A tryptophan on a helix marked the site studied here, beside a set of β-strands in an HK97 gp10 family phage protein from Micrococcales. The binder was a 63-residue minibinder with a strand between two helices. All structures and binding changes described here came from computation, not from laboratory measurement.

Target: MTMYVVGARALRRQLSQAADDFSDLKAVHRRSAEIVATEAARRAPVESGKLRDSVRVGVTKKTGIVRFGKKSVPYAPPIHWGWHKRGIRPTLFATKAAKETEPEWVAEYERRMNEIIDKIKGAQT

Starting binder: SEAEFERALQQFAQRAKELLEEEFDLGGVPVVIINPGLSPADLTEELVQEVAQVVMESFEEDQ

Predicted structure:
Amino acid sequence: MTMYVVGARALRRQLSQAADDFSDLKAVHRRSAEIVATEAARRAPVESGKLRDSVRVGVTKKTGIVRFGKKSVPYAPPIHWGWHKRGIRPTLFATKAAKETEPEWVAEYERRMNEIIDKIKGAQT
Amino acid sequence: SEAEFERALQQFAQRAKELLEEEFDLGGVPVVIINPGLSPADLTEELVQEVAQVVMESFEEDQ
């Protein structure tokens, strides 16, 4: 498995309903991805530090993205997802990081949503 | 339902994996996507392509 999507439930209905007002959330997507990436790097098996140091963030308009691995770290997928034939159990360090930091990065989305709501209220007066 | 949403997530992840493998041989690169507001309706092919593009560009910048 190459991809995991997290955090769909906490604010899904509210953000979906206000999509036009929240169409460019790149800053909060980036901040949230950085929270997860920091924790994922902390959890990564760190024999040499290369896997930890390969953690990167990216953003789209609708998502934050945490990626890890690179050509010099070809063992990143089997370390994360496991490799049964080689006796490597899944560590799931990035998906666990995302789950464990959910209250923190959801709070970033809540703060941004409140800022937008306050702006709308201020514009009405 | 919850089962429908999980099925949609698996299909989304599978499509993103296929696109990364076809374009850059990156099918094994672990990716975690964050957005508490995603719904099944948001898991479109357009989003698959956008995510895959960001991942590809990130990987190329690391080279």
């Amino acid at each position: 498995m190459t991809m995991y999507v997290v955090g769909a439930r906490a604010l899904r209905r509210q953000l979906s309903q206000a999509a036009d007002d929240f169409s460019d959330l790149k800053a909060v997507h980036r901040r949230s991805a950085e929270i997860v990436a920091t924790e994922a790097a902390r959890r990564a098996p760190v024999e040499s530090g290369k896997l930890r140091d390969s953690v990167r963030v990216g953003v789209t308009k609708k998502t934050g993205i945490v990626r890890f691995g690179k050509k010099s770290v070809p063992y990143a997928p089997p370390i994360h997802w496991g490799w049964h034939k080689r006796g490597i159990r899944p560590t799931l360090f990035a998906t666990k990081a995302a789950k464990e930091t959910e209250p923190e990065w959801v709070a970033e989305y809540e703060r941004r949503m409140n800022e937008i709501i306050d702006k709308i209220k201020g514009a009405q007066t | 339902s919850e089962a429908e949403f999980e099925r949609a997530l698996q299909q989304f992840a599978q499509r993103a994996k296929e696109l990364l493998e076809e374009e850059f041989d990156l099918g094994g690169v672990p990716v975690v996507i964050i957005n508490p507001g995603l719904s099944p309706a948001d898991l479109t092919e357009e989003l698959v392509q956008e995510v895959a593009q960001v991942v590809m560009e990130s990987f190329e910048e690391d080279q």

The binder's strand initially paired with target Tyr4 and Val6 on one side and Gly64 and Val66 on the other, placing binder Ile34 against target Trp105. Each round altered the template, the best design so far, beginning with this one.

## Round 1

Ala13→Val, Val31→Leu, Pro36→Trp and Ser39→Trp together brought a large loss in predicted complex formation. No reliable complex emerged. Binder Pro36 had nestled against target Leu11, Trp105 and Tyr109, where tryptophan may have been too bulky, although the other substitutions could have contributed.

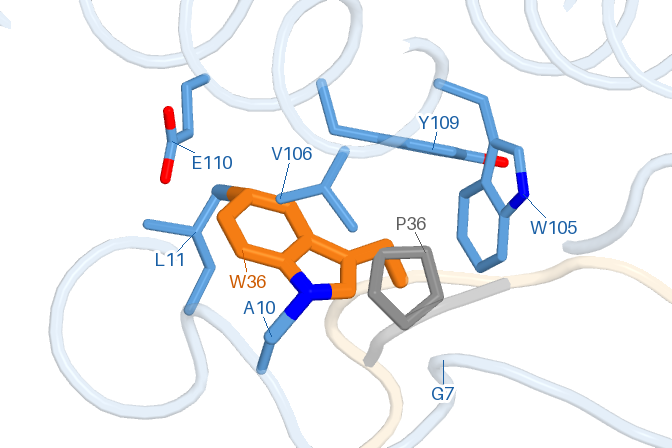
Pro36→Trp near target Leu11, Trp105 and Tyr109, with the old side chain gray, the new one orange and target residues blue. Dashes in these pictures mark polar contacts in a single prediction; the text goes by what most predictions agree on, which may be fewer bonds.

## Round 2

Introducing Leu9→Gln, Ile33→Phe, Leu47→Met and Phe59→Ala sharply lowered predicted binding. The binder could not be placed with confidence. Its Leu9 and Ile33 had both covered target Val5, a greasy surface probably ill suited to polar glutamine, while alanine lacked the reach of Phe59 toward target Arg67 and Lys70.

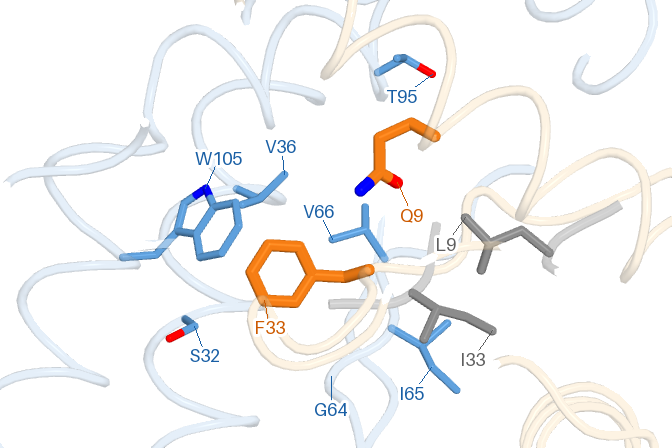
Ile33→Phe and Leu9→Gln, shown with target Val36, Ile65, Val66 and Trp105.

## Round 3

Ala13→Leu, Gly28→Trp, Ile34→Leu and Asn35→Asp appeared to help modelled binding, and this design became the template. In the first helix, Leu13 reached target Val5 as well as Met3. Trp28 gave the loop a broad surface against target Lys70, and Leu34 kept its predecessor's packing. Asp35 traded a hydrogen bond to target Lys62 for backbone pairing with Val6 and Ala8 and a salt bridge to Arg12. The credit could not be divided.

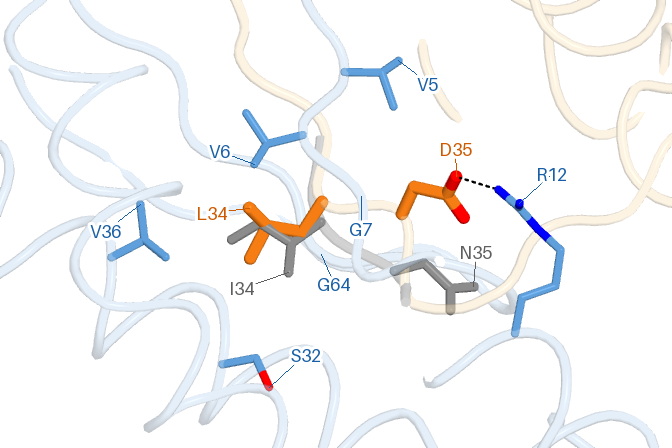
Ile34→Leu and Asn35→Asp with target Val6, Arg12, Val36 and Gly64.

## Round 4

Ile33→Val, Pro36→Leu, Glu50→Met and Phe59→Leu marked a large predicted regression from the template. The model found no dependable pose. Valine offered less surface than Ile33 to target Val5 and Thr63, and methionine could not replace the hydrogen bond from Glu50 to the backbone of target Lys61.

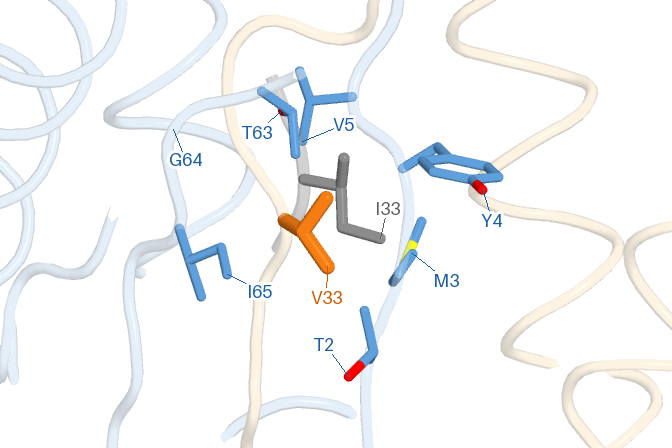
Ile33→Val with target Met3, Tyr4, Val5 and Thr63.

## Round 5

In terms of predicted binding, Gln10→Glu, Val29→Ile, Pro30→Ile and Val51→Ile were a step backward. The binder shifted: Ile29 took over the backbone bond from Pro30 to target Phe68, while Ile30 paired with target Thr2 and Tyr4. This suggested that proline, which cannot donate a backbone hydrogen bond, had helped keep the strand in register.

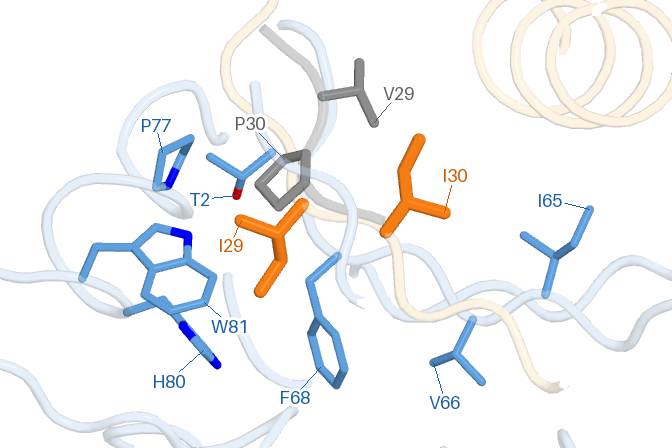
Pro30→Ile and Val29→Ile with target Thr2, Phe68, Pro77 and His80.

## Round 6

For Leu9→Phe, Pro36→Ala and Asp42→Val, the computed consequence was a heavy loss. No convincing complex formed. Valine could not keep the salt bridge from Asp42 to target Lys62, and alanine lacked the ring that Pro36 had laid against target Tyr109.

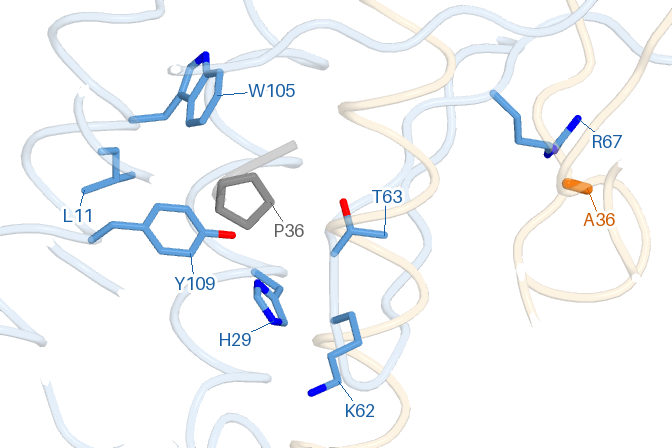
Pro36→Ala laid onto the template's pose, with target Leu11, Trp105 and Tyr109.

## Round 7

Introducing Leu9→Gln, Gly37→Ile and Phe59→Gln greatly weakened predicted binding. The pose was again uncertain. Polar amides replaced hydrophobic groups facing target Val5 and the stems of Arg67, Lys70 and Lys71, and isoleucine may have strained the loop at Gly37.

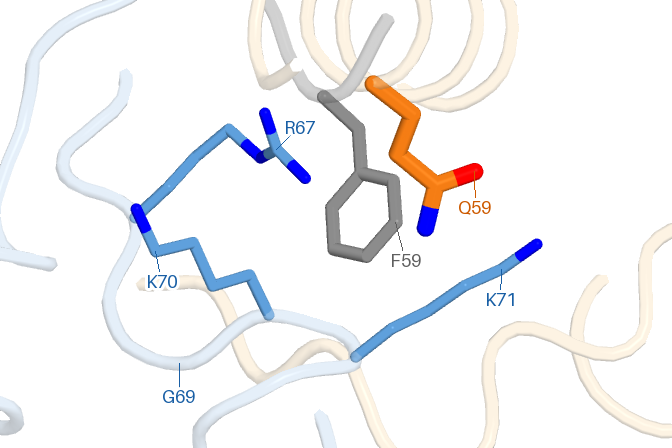
Phe59→Gln with target Arg67, Lys70 and Lys71.

## Round 8

Glu6→Asn, Val31→Ile, Glu50→Ala and Gln63→Lys appeared to hurt modelled binding badly. Val31 had paired with target Thr2 and Tyr4, whereas Ile31 turned to target Val66 and Ala94, suggesting a disturbed strand. Ala50 still touched target Thr60 but lost Lys61.

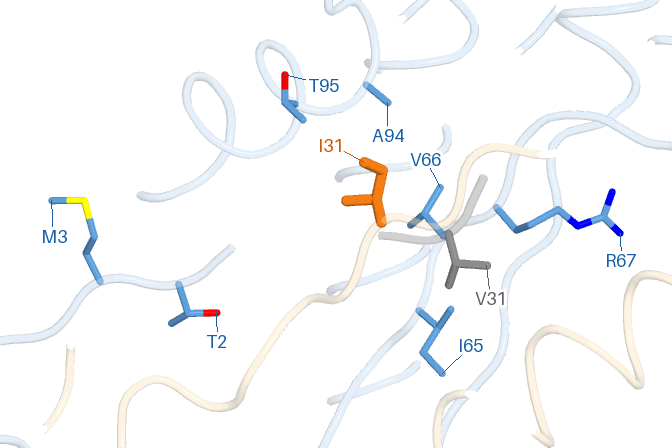
Val31→Ile with target Thr2, Met3, Val66 and Ala94.

## Round 9

Leu34→Val, Asp35→Pro and Val51→His produced a severe regression in predicted binding. The binder moved, and the shorter Val34 only grazed target Trp105. Pro35, lacking both an amide hydrogen and a charge, lost the pairing with target Val6 and Ala8 and the bridge to Arg12. His51 stayed on target Ile65.

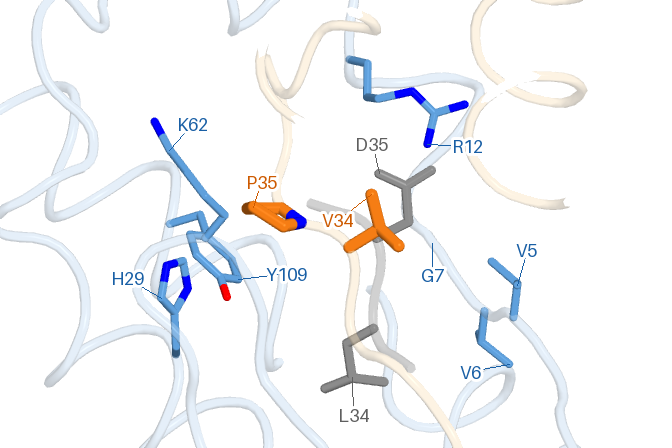
Leu34→Val and Asp35→Pro with target Val6, Arg12, His29 and Tyr109.

## Round 10

Ala16→Leu, Lys17→Leu, Asp42→Ala and Phe59→Leu were a step down in expected binding. The complex held, but Ala42 lost the salt bridge to target Lys62, and Leu59 no longer packed against target Lys71. The larger Leu16 found no partner beyond target Met3.

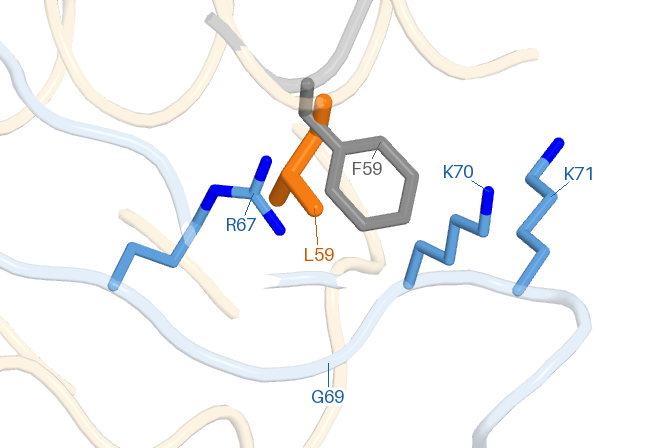
Phe59→Leu with target Arg67, Lys70 and Lys71.

## Round 11

Trp28→Gly, Pro30→Ala, Leu34→Ile and Asp35→Asn caused a large loss in predicted complex formation. Restoring the starting residues at 28 and 35 gave up the packing on target Lys70 and the pairing with target Val6 and Ala8. Ala30 hardly reached target Phe68, while Ile34 still met target Trp105.

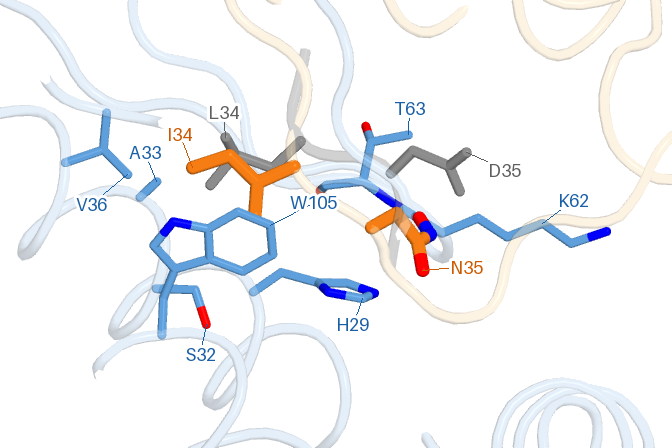
Leu34→Ile and Asp35→Asn with target Val36, Lys62, Thr63 and Trp105.

## Round 12

Introducing Leu9→Trp, Ile33→Phe and Leu34→Glu cut predicted binding steeply. No trustworthy pose remained. Glutamate put a charge where Leu34 had met target Val36 and Trp105, probably a costly burial, and the new aromatic rings may have crowded target Val5.

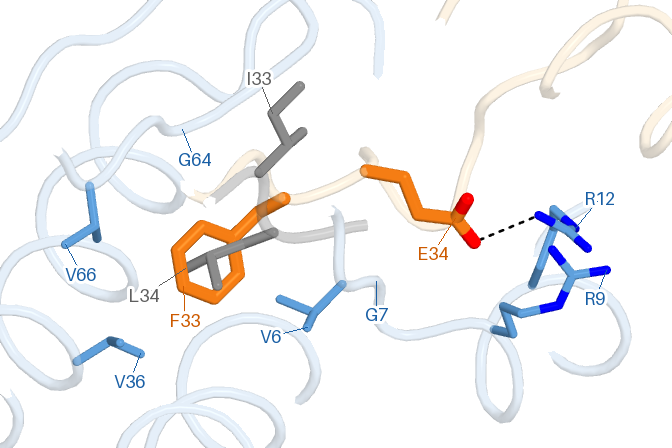
Ile33→Phe and Leu34→Glu with target Val6, Arg12, Val36 and Val66.

## Round 13

Gly27→Ser, Trp28→Leu, Val32→Lys and Leu34→Met appeared very harmful to modelled binding. The binder had no settled position. Val32 had paired with target Val66 and rested on Ala94, a nonpolar setting unlikely to welcome lysine.

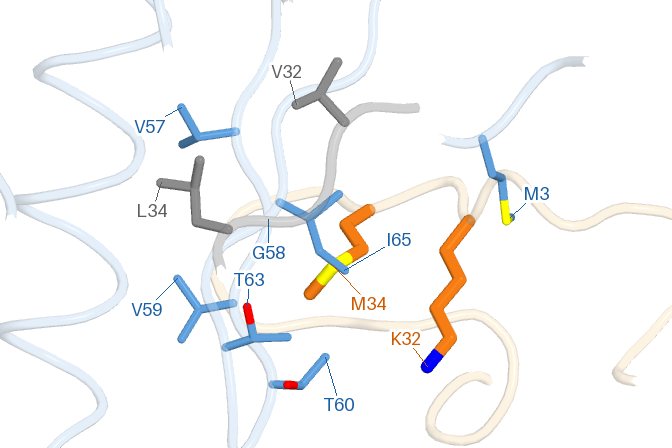
Leu34→Met and Val32→Lys laid onto the template's pose, with target Met3, Thr63 and Ile65.

## Round 14

Phe5→Met, Lys17→Gln, Pro30→Lys and Val32→Ala fell far below the template in predicted binding. The model gave no firm arrangement. Lysine replaced the compact ring lying against target Phe68, Ala76 and Pro77, while alanine, a poor strand former, offered target Ala94 less surface.

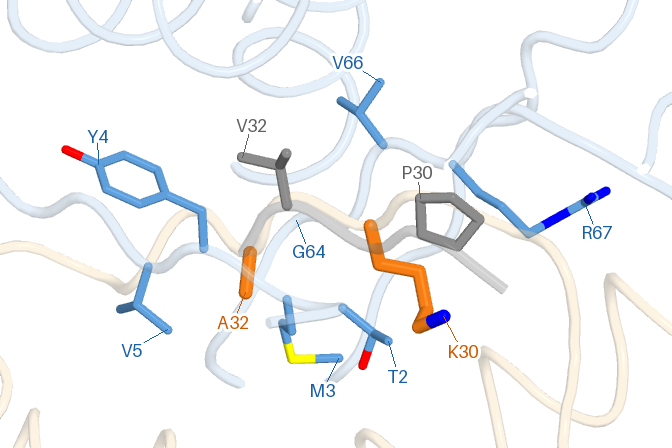
Pro30→Lys and Val32→Ala with target Met3, Tyr4, Val66 and Arg67.

## Round 15

In terms of computed binding, Gly37→Glu, Glu50→Thr and Phe59→Asp were a long step backward. No credible pose was found. Although Phe59 had faced target Arg67, Lys70 and Lys71, a complementary charge did not rescue this combination, perhaps because those residues offered mainly their hydrocarbon stems.

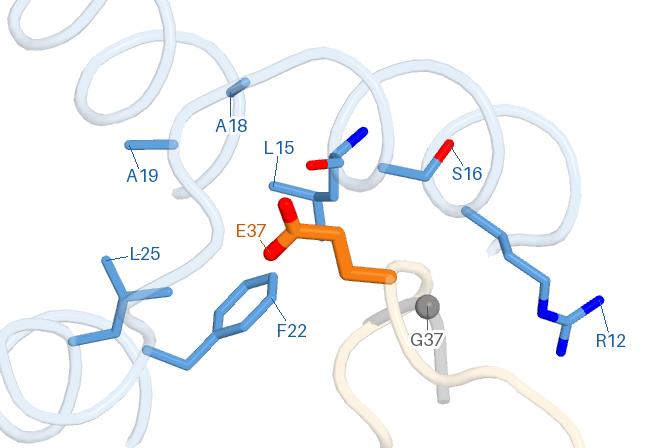
Gly37→Glu laid onto the template's pose, with target Arg12, Leu15 and Ser16.

## Round 16

Lys17→Arg, Val29→Ile and Leu34→Ile brought a gain in predicted complex formation and were carried forward as the new template. Arg17 remained peripheral, Ile29 stayed on target Arg67, and Ile34 kept target Val36 and Trp105, so their own contacts did not explain the gain. Nearby, however, binder Trp28 reached target Pro77, and binder Pro36 added target Leu15 and His29. Isoleucine, which favors strands, may have seated this segment better.

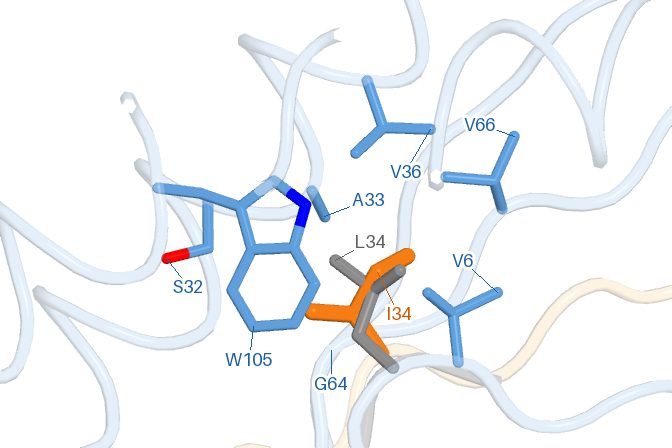
Leu34→Ile with target Val36, Gly64 and Trp105.

## Round 17

Introducing Glu6→Pro, Val32→Ile, Phe59→Met and Asp62→Tyr lowered predicted binding. Ile32 added packing on target Thr95, but Tyr62 gave up the salt bridges to target Arg56 and Arg67 for a contact with Lys70. Proline may also have unsettled the first helix.

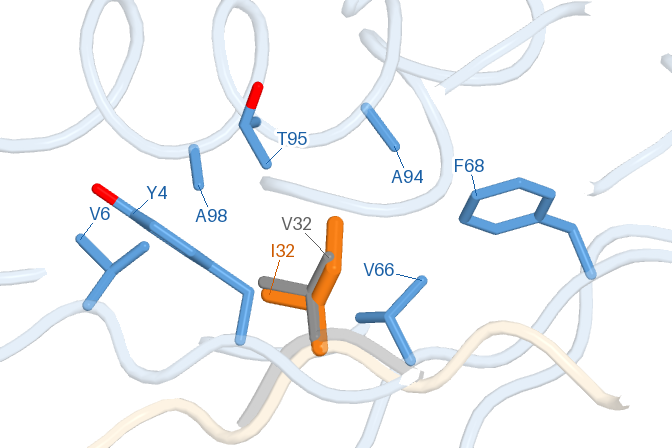
Val32→Ile with target Val66, Ala94 and Thr95.

## Round 18

Phe5→Trp, Asp35→Gly and Gln63→His appeared to hurt modelled binding. Trp5 lay against target Ala8 instead of Arg12, and flexible Gly35 kept its backbone bond to target Val6 but not Ala8. His63 lost the hydrogen bond to target Lys71.

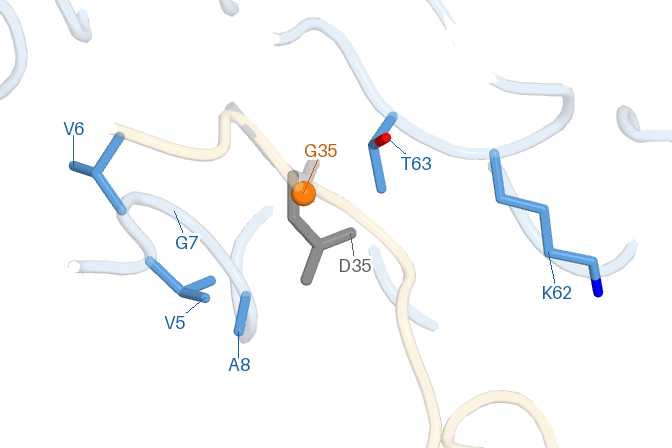
Asp35→Gly with target Val6, Gly7 and Ala8.

## What the target favored

The best design came from round 16. It carried Ala13→Leu, Lys17→Arg, Gly28→Trp, Val29→Ile and Asn35→Asp, and its predicted binding far exceeded that of the starting binder, with a confidently modelled interface.

Final binder: SEAEFERALQQFLQRARELLEEEFDLGWIPVVIIDPGLSPADLTEELVQEVAQVVMESFEEDQ

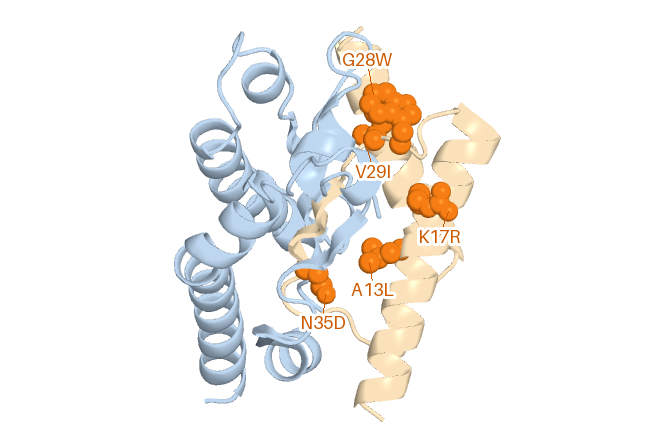
The whole final complex, with the target pale blue, the binder pale orange and side chains differing from the start as orange spheres.

Because substitutions always came in groups, preferences at single positions remained inferences. The predictions favored a binder strand paired along both edges, with β-branched hydrophobic residues at 31 to 34, the last against target Trp105. Aspartate followed at 35, and prolines at 30 and 36 framed the strand.

Around this core, they favored leucines at binder positions 9 and 13 over target Val5, and aromatic rings at 28 and 59 against target Lys70. Acids at binder positions 42, 50 and 62 suited target Lys62, the Lys61 backbone, and Arg56 and Arg67, respectively. The designs predicted to bind less well argued against replacing either proline, putting charges or aromatic rings within positions 31 to 34, or removing those outer acids.